Antibody Fv variants against a head-closure protein

The target is the head-closure protein from unclassified Caudoviricetes: MSRREAKYYRSTFTLWRVTGTDEYGDSSYSEPINMMCQFKQGGSTKYTDARGREFQPQSTIWTELRTLSGDLIELPKFGDLIAIGTSDSPYPIGAYPVATTQINDVAIYDDIPDYMIMTG

The starting Fv, numbered sequentially along each chain, is: VH: QVQLVQSGAEVKKPGASVKVSCKASGYTFTTYYLHWVRQAPGQGLEWIGYINPKTGSPYYNQKFKNRVTMTRDTSTSTAYMELSRLRSEDTAVYYCARNRFDYKSKKAAFDIWGQGTTLTVSS VL: DIQMTQSPSSLSASVGDRVTITCKASQSLDLFGGKALNWYQQKPGKAPKLLIYAASNLQSGVPSRFSGSGSGTDFTLTISPVQAEDFATYYCQQFLSSPYTFGAGTKLELK

Predicted complex (target, then binder):
Amino acid sequence: MSRREAKYYRSTFTLWRVTGTDEYGDSSYSEPINMMCQFKQGGSTKYTDARGREFQPQSTIWTELRTLSGDLIELPKFGDLIAIGTSDSPYPIGAYPVATTQINDVAIYDDIPDYMIMTG
Amino acid sequence: QVQLVQSGAEVKKPGASVKVSCKASGYTFTTYYLHWVRQAPGQGLEWIGYINPKTGSPYYNQKFKNRVTMTRDTSTSTAYMELSRLRSEDTAVYYCARNRFDYKSKKAAFDIWGQGTTLTVSS
Amino acid sequence: DIQMTQSPSSLSASVGDRVTITCKASQSLDLFGGKALNWYQQKPGKAPKLLIYAASNLQSGVPSRFSGSGSGTDFTLTISPVQAEDFATYYCQQFLSSPYTFGAGTKLELK
């Protein structure tokens, strides 16, 4: 964990929240939300998702959950969709589901929480 | 069966407004965004905008944003597009289309289209 | 806005031929994990019909004689062998960003 990550969030990701699941099992999604981040792709470390399944992340994302306009938003939930980069599309093309989220300890560096999100 | 059924043909004078309807059946109306696309005679396809049927929130192509209004009625599973201050160049077939999205298959495409509504704008 | 340039504007073919239609975007349509390009077929007096999504994936119920390929800015639709019911106009469409623009179309005519 590093305070420098908050200052150097120069990448973007796009979040689409699940807004419902219909009677046919199909999910609906929110408008895109563009966020500032750092990221890496892949990795060999295995993690456990919210349903107890092992996975290797497709992407790991570090973020303050701050939109490009500066608004703070709620933590993504399991099954929300994320793509690296900026999109204004309501369609999460190239997106992967959120598998886990973590809140980083901010007690050492500053009072703005840092979050780690893994997609799988 | 999944389908989108649109209102009938319209003839309008310049300066008037038109409101086209698109009734969805066979699927959960609020799950998928509905788009509007038009095609002038002998021409290609032009995207107008979409509506999120769950929230009613529209998004318009800038070319149309001062003249188009998209709404919906979830109780009747019907979307509407209204185009105001009509001009002769608005003569076209107007389609509604469902965009089906599936992140596993990487699909985001207009998989179901309405039959089209012909608008003629003439003096 | 992303411009979609489709070529040729028309072509003539016989049943049994191999036909290739190209589509060029003014910027890359590659997304992390996907490609934001679709192909549609339209017959006179009818609504467009989805053929190919994500550049290369065949829509359910579309014959395997249709195929799509490409990445970045350059995409192709191939029909091989052409059948009598394939004489129609074909459109590509980008879904990367609004406005979601279409190519101008390619009319495939019987020779």

All structures and binding effects here are model predictions, so experiments might show something different.

With heavy-chain p.Tyr50Asn, the binder in the first trial is expected to bind far less tightly than the starting design, which remains the template. The tyrosine, in CDR-H2, hydrogen-bonds to target Glu31 and rests against target Pro90, whereas the variant cannot be placed reliably on the target. Asparagine can also form hydrogen bonds, but it probably lacks the reach and flat surface needed here.

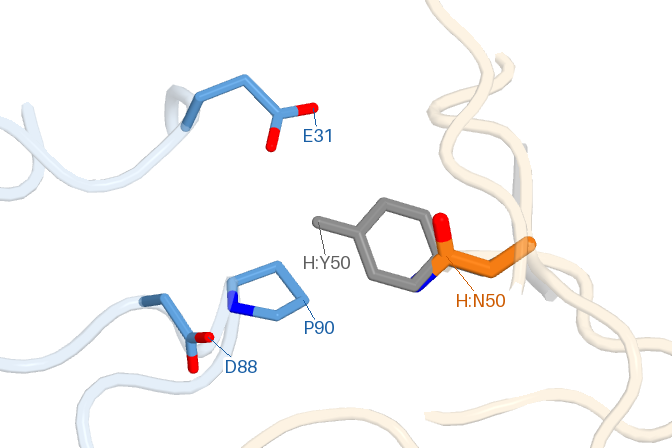
Heavy-chain p.Tyr50Asn is laid onto the template's pose, with the old side chain gray, the new one orange, and target Glu31, Asp88 and Pro90 blue. Only one of the repeated predictions is pictured each time, with dashes for its possible hydrogen bonds; the text counts only contacts that most of the models share.

Once heavy-chain p.Asn99Glu and p.Phe101Val are introduced, the Fv is predicted to become a much weaker binder. Both original CDR-H3 residues lie against target Tyr91, and the phenylalanine also meets target Tyr29, Leu81 and Pro92. No dependable pose emerges for the variant. A charge beside this nonpolar patch could be costly, as could the missing ring, and the trial does not separate them.

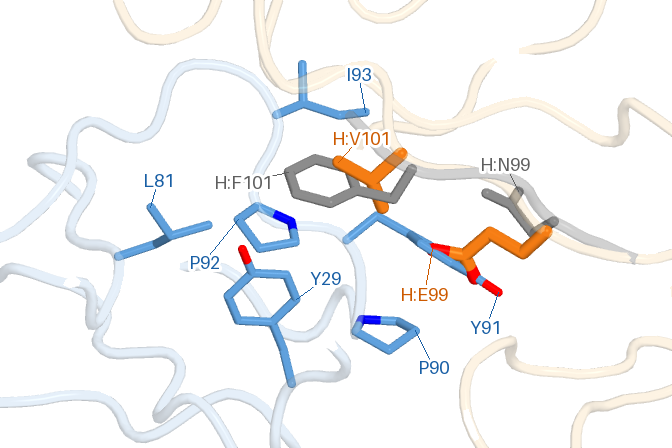
Heavy-chain p.Asn99Glu and p.Phe101Val are overlaid on the template's pose near target Tyr29, Leu81, Tyr91 and Pro92.

For light-chain p.Leu31Lys, computed binding to the target is about steady, and the template stays. The CDR-L1 leucine sits against target Ile93, while lysine only grazes target Thr86, Ser87, Ile93 and Gly94. Light-chain Tyr100 also loses its hydrogen bond to target Ser89. Neither that bond nor the leucine's packing appears to be essential.

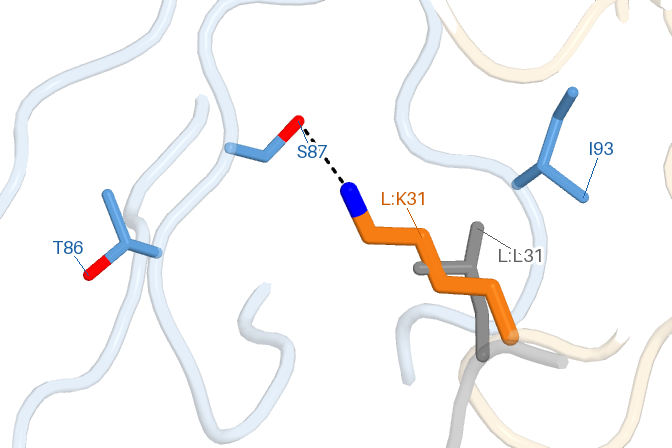
Light-chain p.Leu31Lys is shown beside target Thr86, Ser87 and Ile93.

With heavy-chain p.Thr31Tyr and p.Phe101Ile, the binder is expected to bind much less tightly. The CDR-H1 threonine hydrogen-bonds to target Asp22 and touches target Asp26 in the template, but the variant's placement is uncertain. Tyrosine may be too bulky for that spot, or branched isoleucine may fit poorly where the flat phenylalanine meets target Tyr29 and Tyr91.

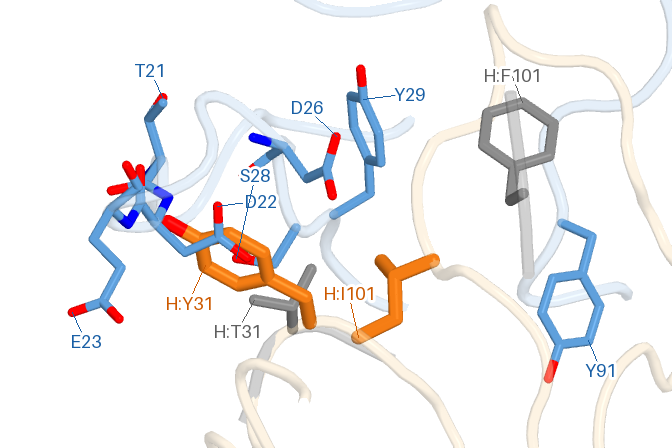
Heavy-chain p.Thr31Tyr and p.Phe101Ile are laid onto the template's pose near target Asp22, Asp26, Tyr29 and Tyr91.

Once heavy-chain p.Tyr33Ser and p.Phe101Trp are introduced, the modelled binding becomes far weaker. The CDR-H1 tyrosine hydrogen-bonds to target Glu31 and lies against it and target Pro90 and Tyr91, a surface that serine is probably too small to cover. Tryptophan keeps an aromatic ring in CDR-H3 but needs more room. Without a trustworthy pose for the variant, either change could be responsible.

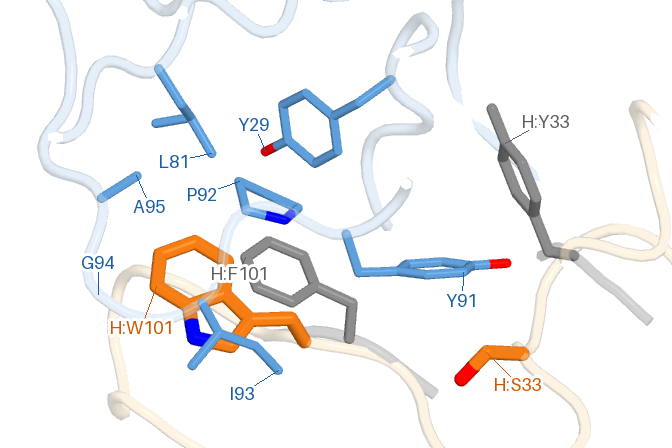
Heavy-chain p.Tyr33Ser and p.Phe101Trp appear with target Tyr29, Leu81 and Tyr91 through Ala95.

For heavy-chain p.Asn52His with p.Phe101Ile, predicted binding is far lower. The CDR-H2 asparagine only brushes target Tyr29 and Glu31, and the variant has no well-defined position on the target. Isoleucine has now fared badly with two different partner changes, which casts suspicion on the loss of phenylalanine, although the larger histidine may also interfere.

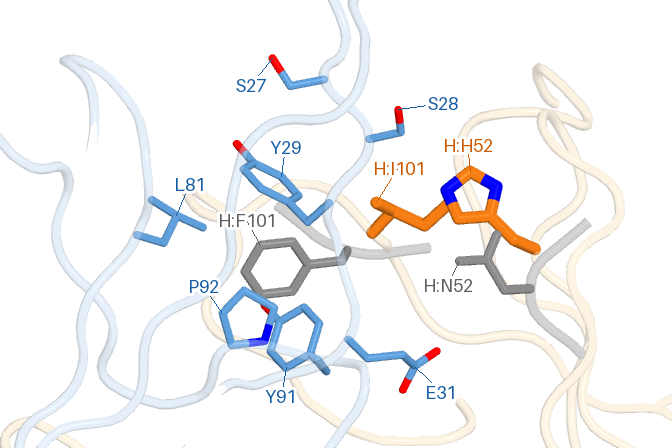
Heavy-chain p.Asn52His and p.Phe101Ile are shown near target Tyr29, Glu31, Leu81 and Tyr91.

With light-chain p.Phe95Leu and p.Ser98Leu, the binder is expected to bind far more tightly, and both changes enter the template. In CDR-L3, Leu95 keeps the contact that phenylalanine makes with target Tyr91. Light-chain Ser98 offers target Asp88 a hydrogen bond, whereas Leu98 bonds to it through the backbone and packs against it too. Across the interface, heavy-chain Tyr33 gains hydrogen bonds to the backbone of target Tyr29 and Glu31, and heavy-chain Asn52 gains one to target Glu31. The pair may help both chains seat more closely, though neither change can be credited alone.

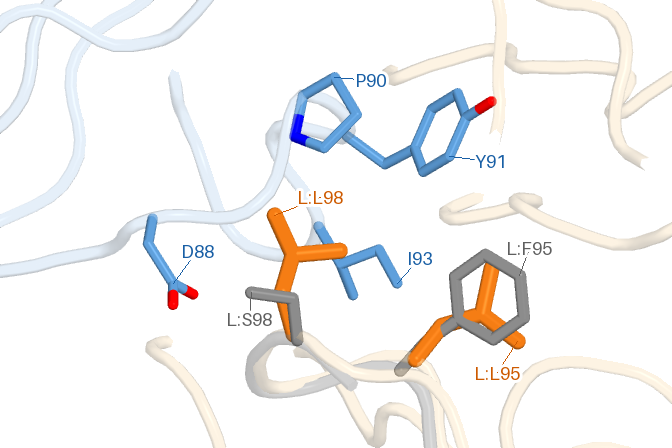
Light-chain p.Phe95Leu and p.Ser98Leu are shown with target Asp88, Pro90, Tyr91 and Ile93.

Once heavy-chain p.Phe101Gly and p.Tyr103Glu are introduced, the Fv is predicted to be a far weaker binder than the new template. The two CDR-H3 rings cover a largely nonpolar surface, with the tyrosine against target Leu81 and Pro97. The variant finds no reliable pose, plausibly because glycine leaves a gap and loosens the loop while glutamate brings charge to that surface.

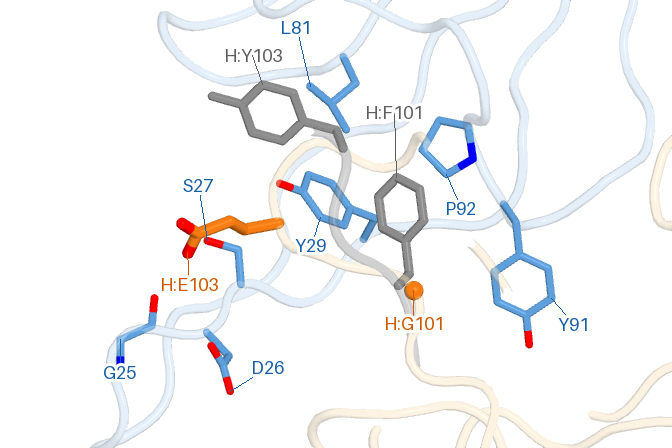
Heavy-chain p.Phe101Gly and p.Tyr103Glu are overlaid on the template's pose near target Asp26, Tyr29, Leu81 and Tyr91.

For heavy-chain p.Phe101Met with light-chain p.Gly34Met, computed binding is much lower. The CDR-L1 glycine only skims target Ile93 and Gly94, and the variant's pose is too uncertain to assign new contacts. Flexible methionine may be a poor substitute for a rigid ring against target Tyr91, but the light-chain change could contribute as well.

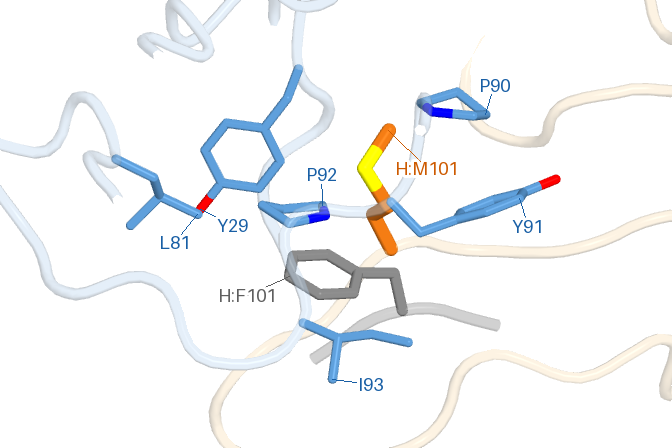
Heavy-chain p.Phe101Met appears among target Tyr29, Leu81 and Pro90 through Ile93.

With light-chain p.Leu98Ile, the binder is expected to bind far less tightly. Leucine's packing and backbone hydrogen bond to target Asp88 give way to a glancing contact. Heavy-chain Tyr33 also loses its bonds to the backbone of target Tyr29 and Glu31, along with its packing against the latter. The two side chains are isomers, so shape is the likely cause: isoleucine branches closer to the backbone and may shift the loop.

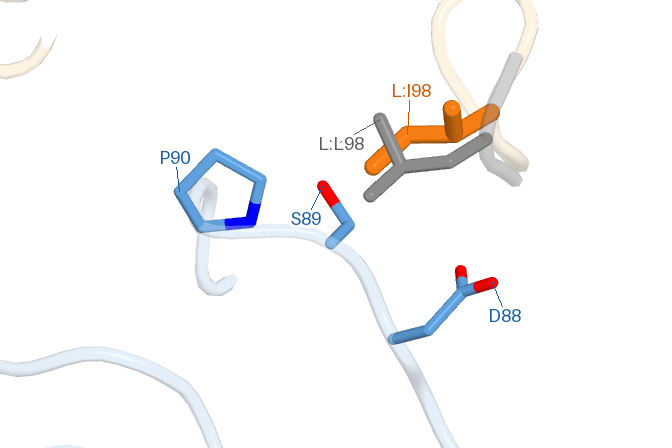
Light-chain p.Leu98Ile is shown beside target Asp88, Ser89 and Pro90.

Once heavy-chain p.Tyr32Asn and light-chain p.Ala36Val are introduced, the modelled binding becomes much weaker. The CDR-H1 tyrosine hydrogen-bonds to target Asp26 and leans on it, while asparagine makes no lasting contact. Heavy-chain Thr31 also loses its packing there, and heavy-chain Tyr33 its bonds to the target backbone. In CDR-L1, valine presses on target Ile93, which alanine hardly reaches, and heavy-chain Phe101 joins it. That added packing apparently fails to offset the losses along CDR-H1, and might even help cause them.

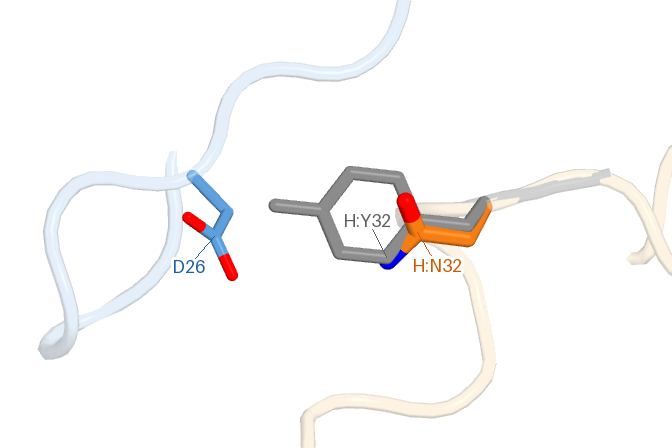
Heavy-chain p.Tyr32Asn is shown with target Asp26.

For heavy-chain p.Lys54Ser with light-chain p.Phe32Leu, predicted binding is lower. The CDR-H2 lysine lies against target Thr19 and hydrogen-bonds to its backbone, whereas the shorter serine holds no consistent contact. The CDR-L1 phenylalanine packs against target Gln41, Ile84 and Gly94, while leucine only brushes that region. Heavy-chain Tyr33 again loses its bonds to the target backbone. Reduced reach at either changed position could explain the decline.

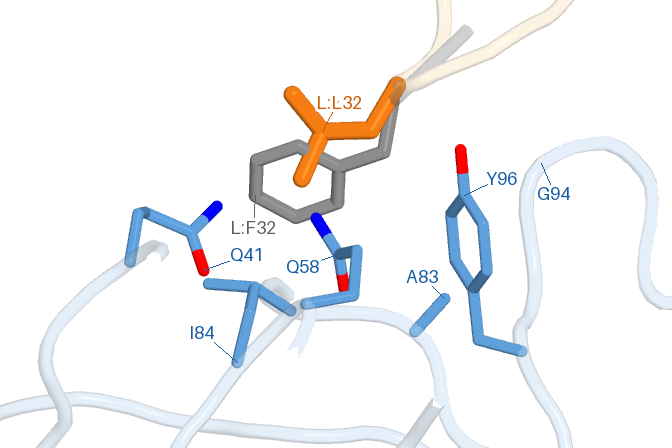
Light-chain p.Phe32Leu appears near target Gln41, Gln58, Ile84, Gly94 and Tyr96.

With light-chain p.Phe32Asn, the binder is expected to bind more tightly, and the change joins the template. Asparagine gives up the ring's packing against target Gln41 and Ile84, but stays against target Gly94 and hydrogen-bonds to its backbone. Glycine leaves its backbone accessible, which probably suits a small amide, and neither the phenylalanine nor the leucine side chain can offer such a bond. Elsewhere, heavy-chain Asn52 gains packing against target Glu31, and light-chain Leu95 loses its packing against target Tyr91.

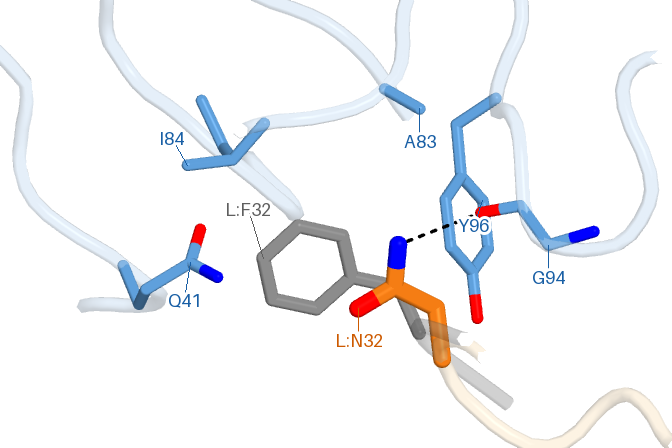
Light-chain p.Phe32Asn is shown near target Gln41, Ile84, Gly94 and Tyr96.

Once heavy-chain p.Tyr33Trp and light-chain p.Gly34Val are introduced, the Fv is predicted to become a weaker binder. Tryptophan still covers target Glu31, Pro90 and Tyr91 but makes none of tyrosine's hydrogen bonds. Heavy-chain Asn52 lets go of target Glu31, and heavy-chain Ala108 of target Tyr91. In return, valine adds packing against target Ile93 and Gly94, and target Tyr91 gains a hydrogen bond with heavy-chain Asn99 and contact with light-chain Leu95. The polar losses around target Glu31 may outweigh these gains.

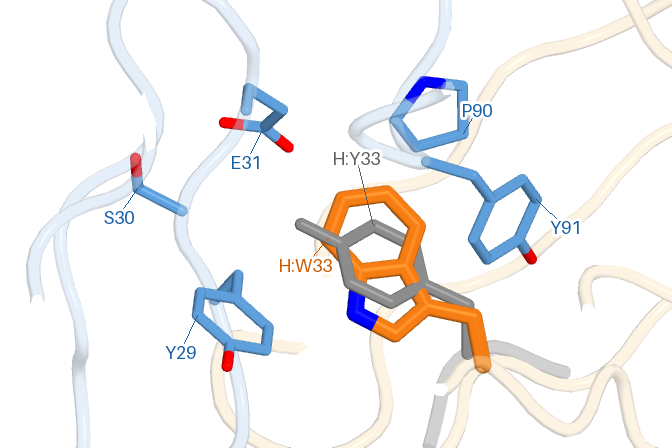
Heavy-chain p.Tyr33Trp appears with target Tyr29, Glu31, Pro90 and Tyr91.

For heavy-chain p.His35Arg with light-chain p.Tyr100Leu, computed binding is far lower. Both original residues lie against target Tyr91, with the CDR-H1 histidine hydrogen-bonding to it and the CDR-L3 tyrosine to target Ser89. The variant cannot be positioned with confidence. A long, charged arginine may crowd the site, and leucine lacks the tyrosine's hydroxyl, so both are plausible causes.

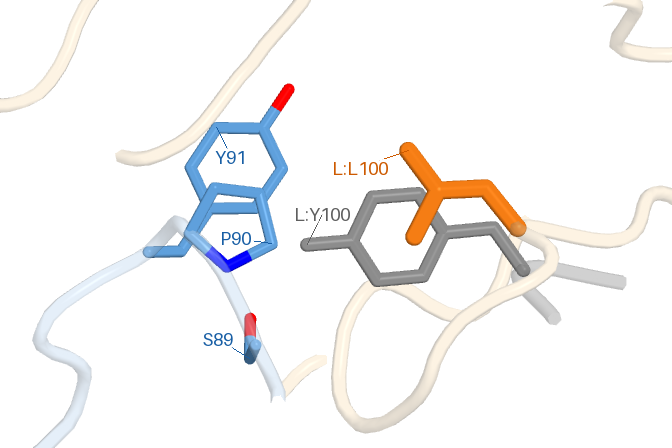
Light-chain p.Tyr100Leu is shown beside target Ser89, Pro90 and Tyr91.

With heavy-chain p.Tyr32Ala and light-chain p.Leu31Met, the binder is expected to bind about as tightly, and the template stays. Alanine drops the tyrosine's hydrogen bond and packing with target Asp26, and methionine trades leucine's packing against target Ile93 for scattered faint contacts. Heavy-chain Thr28 and Thr31 release target Asp22, and heavy-chain Asp102 comes close to the like-charged target Asp26. Light-chain Asn32 gains a bond to the backbone of target Ile84 and light-chain Ala36 settles against target Ile93, which may compensate, but the contacts do not fully explain the result.

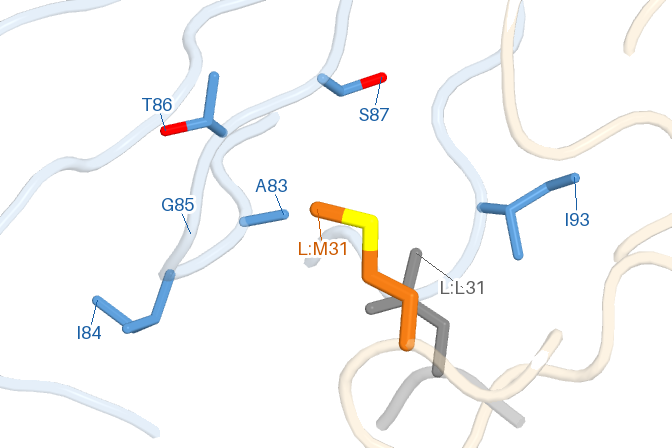
Light-chain p.Leu31Met appears near target Ala83 through Ser87 and Ile93.

Once heavy-chain p.Asp102Ser and light-chain p.Gly34Trp are introduced, the Fv is predicted to become a tighter binder, and both changes are kept. The CDR-H3 aspartate has no stable contact, whereas serine touches and hydrogen-bonds to target Asp26, plausibly easing charge repulsion too. Tryptophan lays its broad ring on target Ile93 and Gly94, where glycine offers almost nothing. The pose shifts: heavy-chain Tyr32 engages target Asp22 and heavy-chain Thr55 bonds to target Glu31, while heavy-chain Thr28 and Thr31 lose some contacts. The share of each change is unknown.

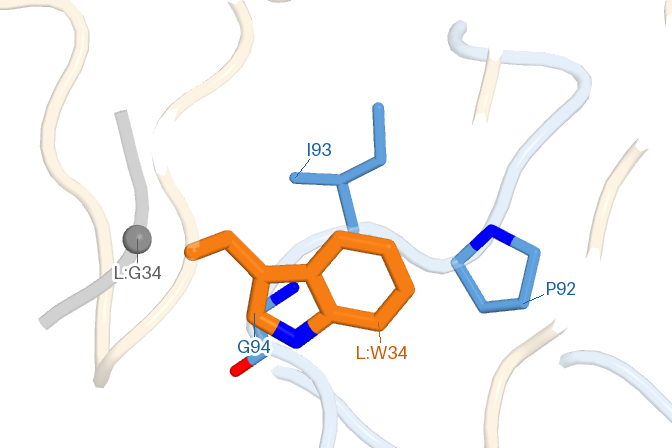
Light-chain p.Gly34Trp is shown with target Pro92, Ile93 and Gly94.

The best design overall, predicted to bind far more tightly than the start, carries heavy-chain p.Asp102Ser and light-chain p.Phe32Asn, p.Gly34Trp, p.Phe95Leu and p.Ser98Leu: VH: QVQLVQSGAEVKKPGASVKVSCKASGYTFTTYYLHWVRQAPGQGLEWIGYINPKTGSPYYNQKFKNRVTMTRDTSTSTAYMELSRLRSEDTAVYYCARNRFSYKSKKAAFDIWGQGTTLTVSS VL: DIQMTQSPSSLSASVGDRVTITCKASQSLDLNGWKALNWYQQKPGKAPKLLIYAASNLQSGVPSRFSGSGSGTDFTLTISPVQAEDFATYYCQQLLSLPYTFGAGTKLELK

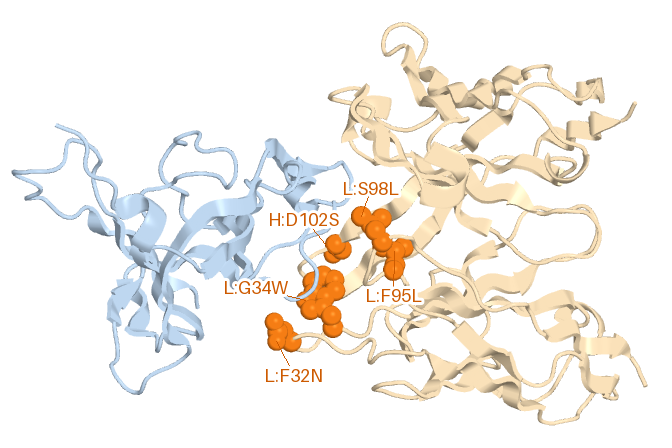
The whole final complex is shown with the target pale blue, the binder pale orange, and side chains that differ from the start as orange spheres.

The predictions favor a binder that surrounds target Pro90, Tyr91 and Pro92 with rings, supplied by heavy-chain Tyr33, His35, Tyr50 and Phe101 and light-chain Tyr100, with heavy-chain Tyr103 covering target Tyr29 and Leu81. Of these, only heavy-chain Tyr50 is tested alone, though every variant lacking heavy-chain Phe101 fares far worse. On the light chain they favor Leu98 against target Asp88 and a small hydrogen-bonding Asn32 at target Gly94. Light-chain Leu95 at target Tyr91 and light-chain Trp34 over target Ile93 are each supported as part of a pair.

Facing acidic target Asp22, Asp26 and Glu31, the favored design uses neutral hydrogen-bond donors, such as heavy-chain Asn52, Thr55 and Ser102, and a salt bridge from heavy-chain Arg100 to target Asp26. Light-chain position 31 appears tolerant, and the evidence at heavy-chain position 32 is mixed. The predictions argue against replacing the central rings, putting isoleucine at light-chain position 98 and, more tentatively, placing charges beside target Tyr91 or Leu81 or an acid near target Asp26.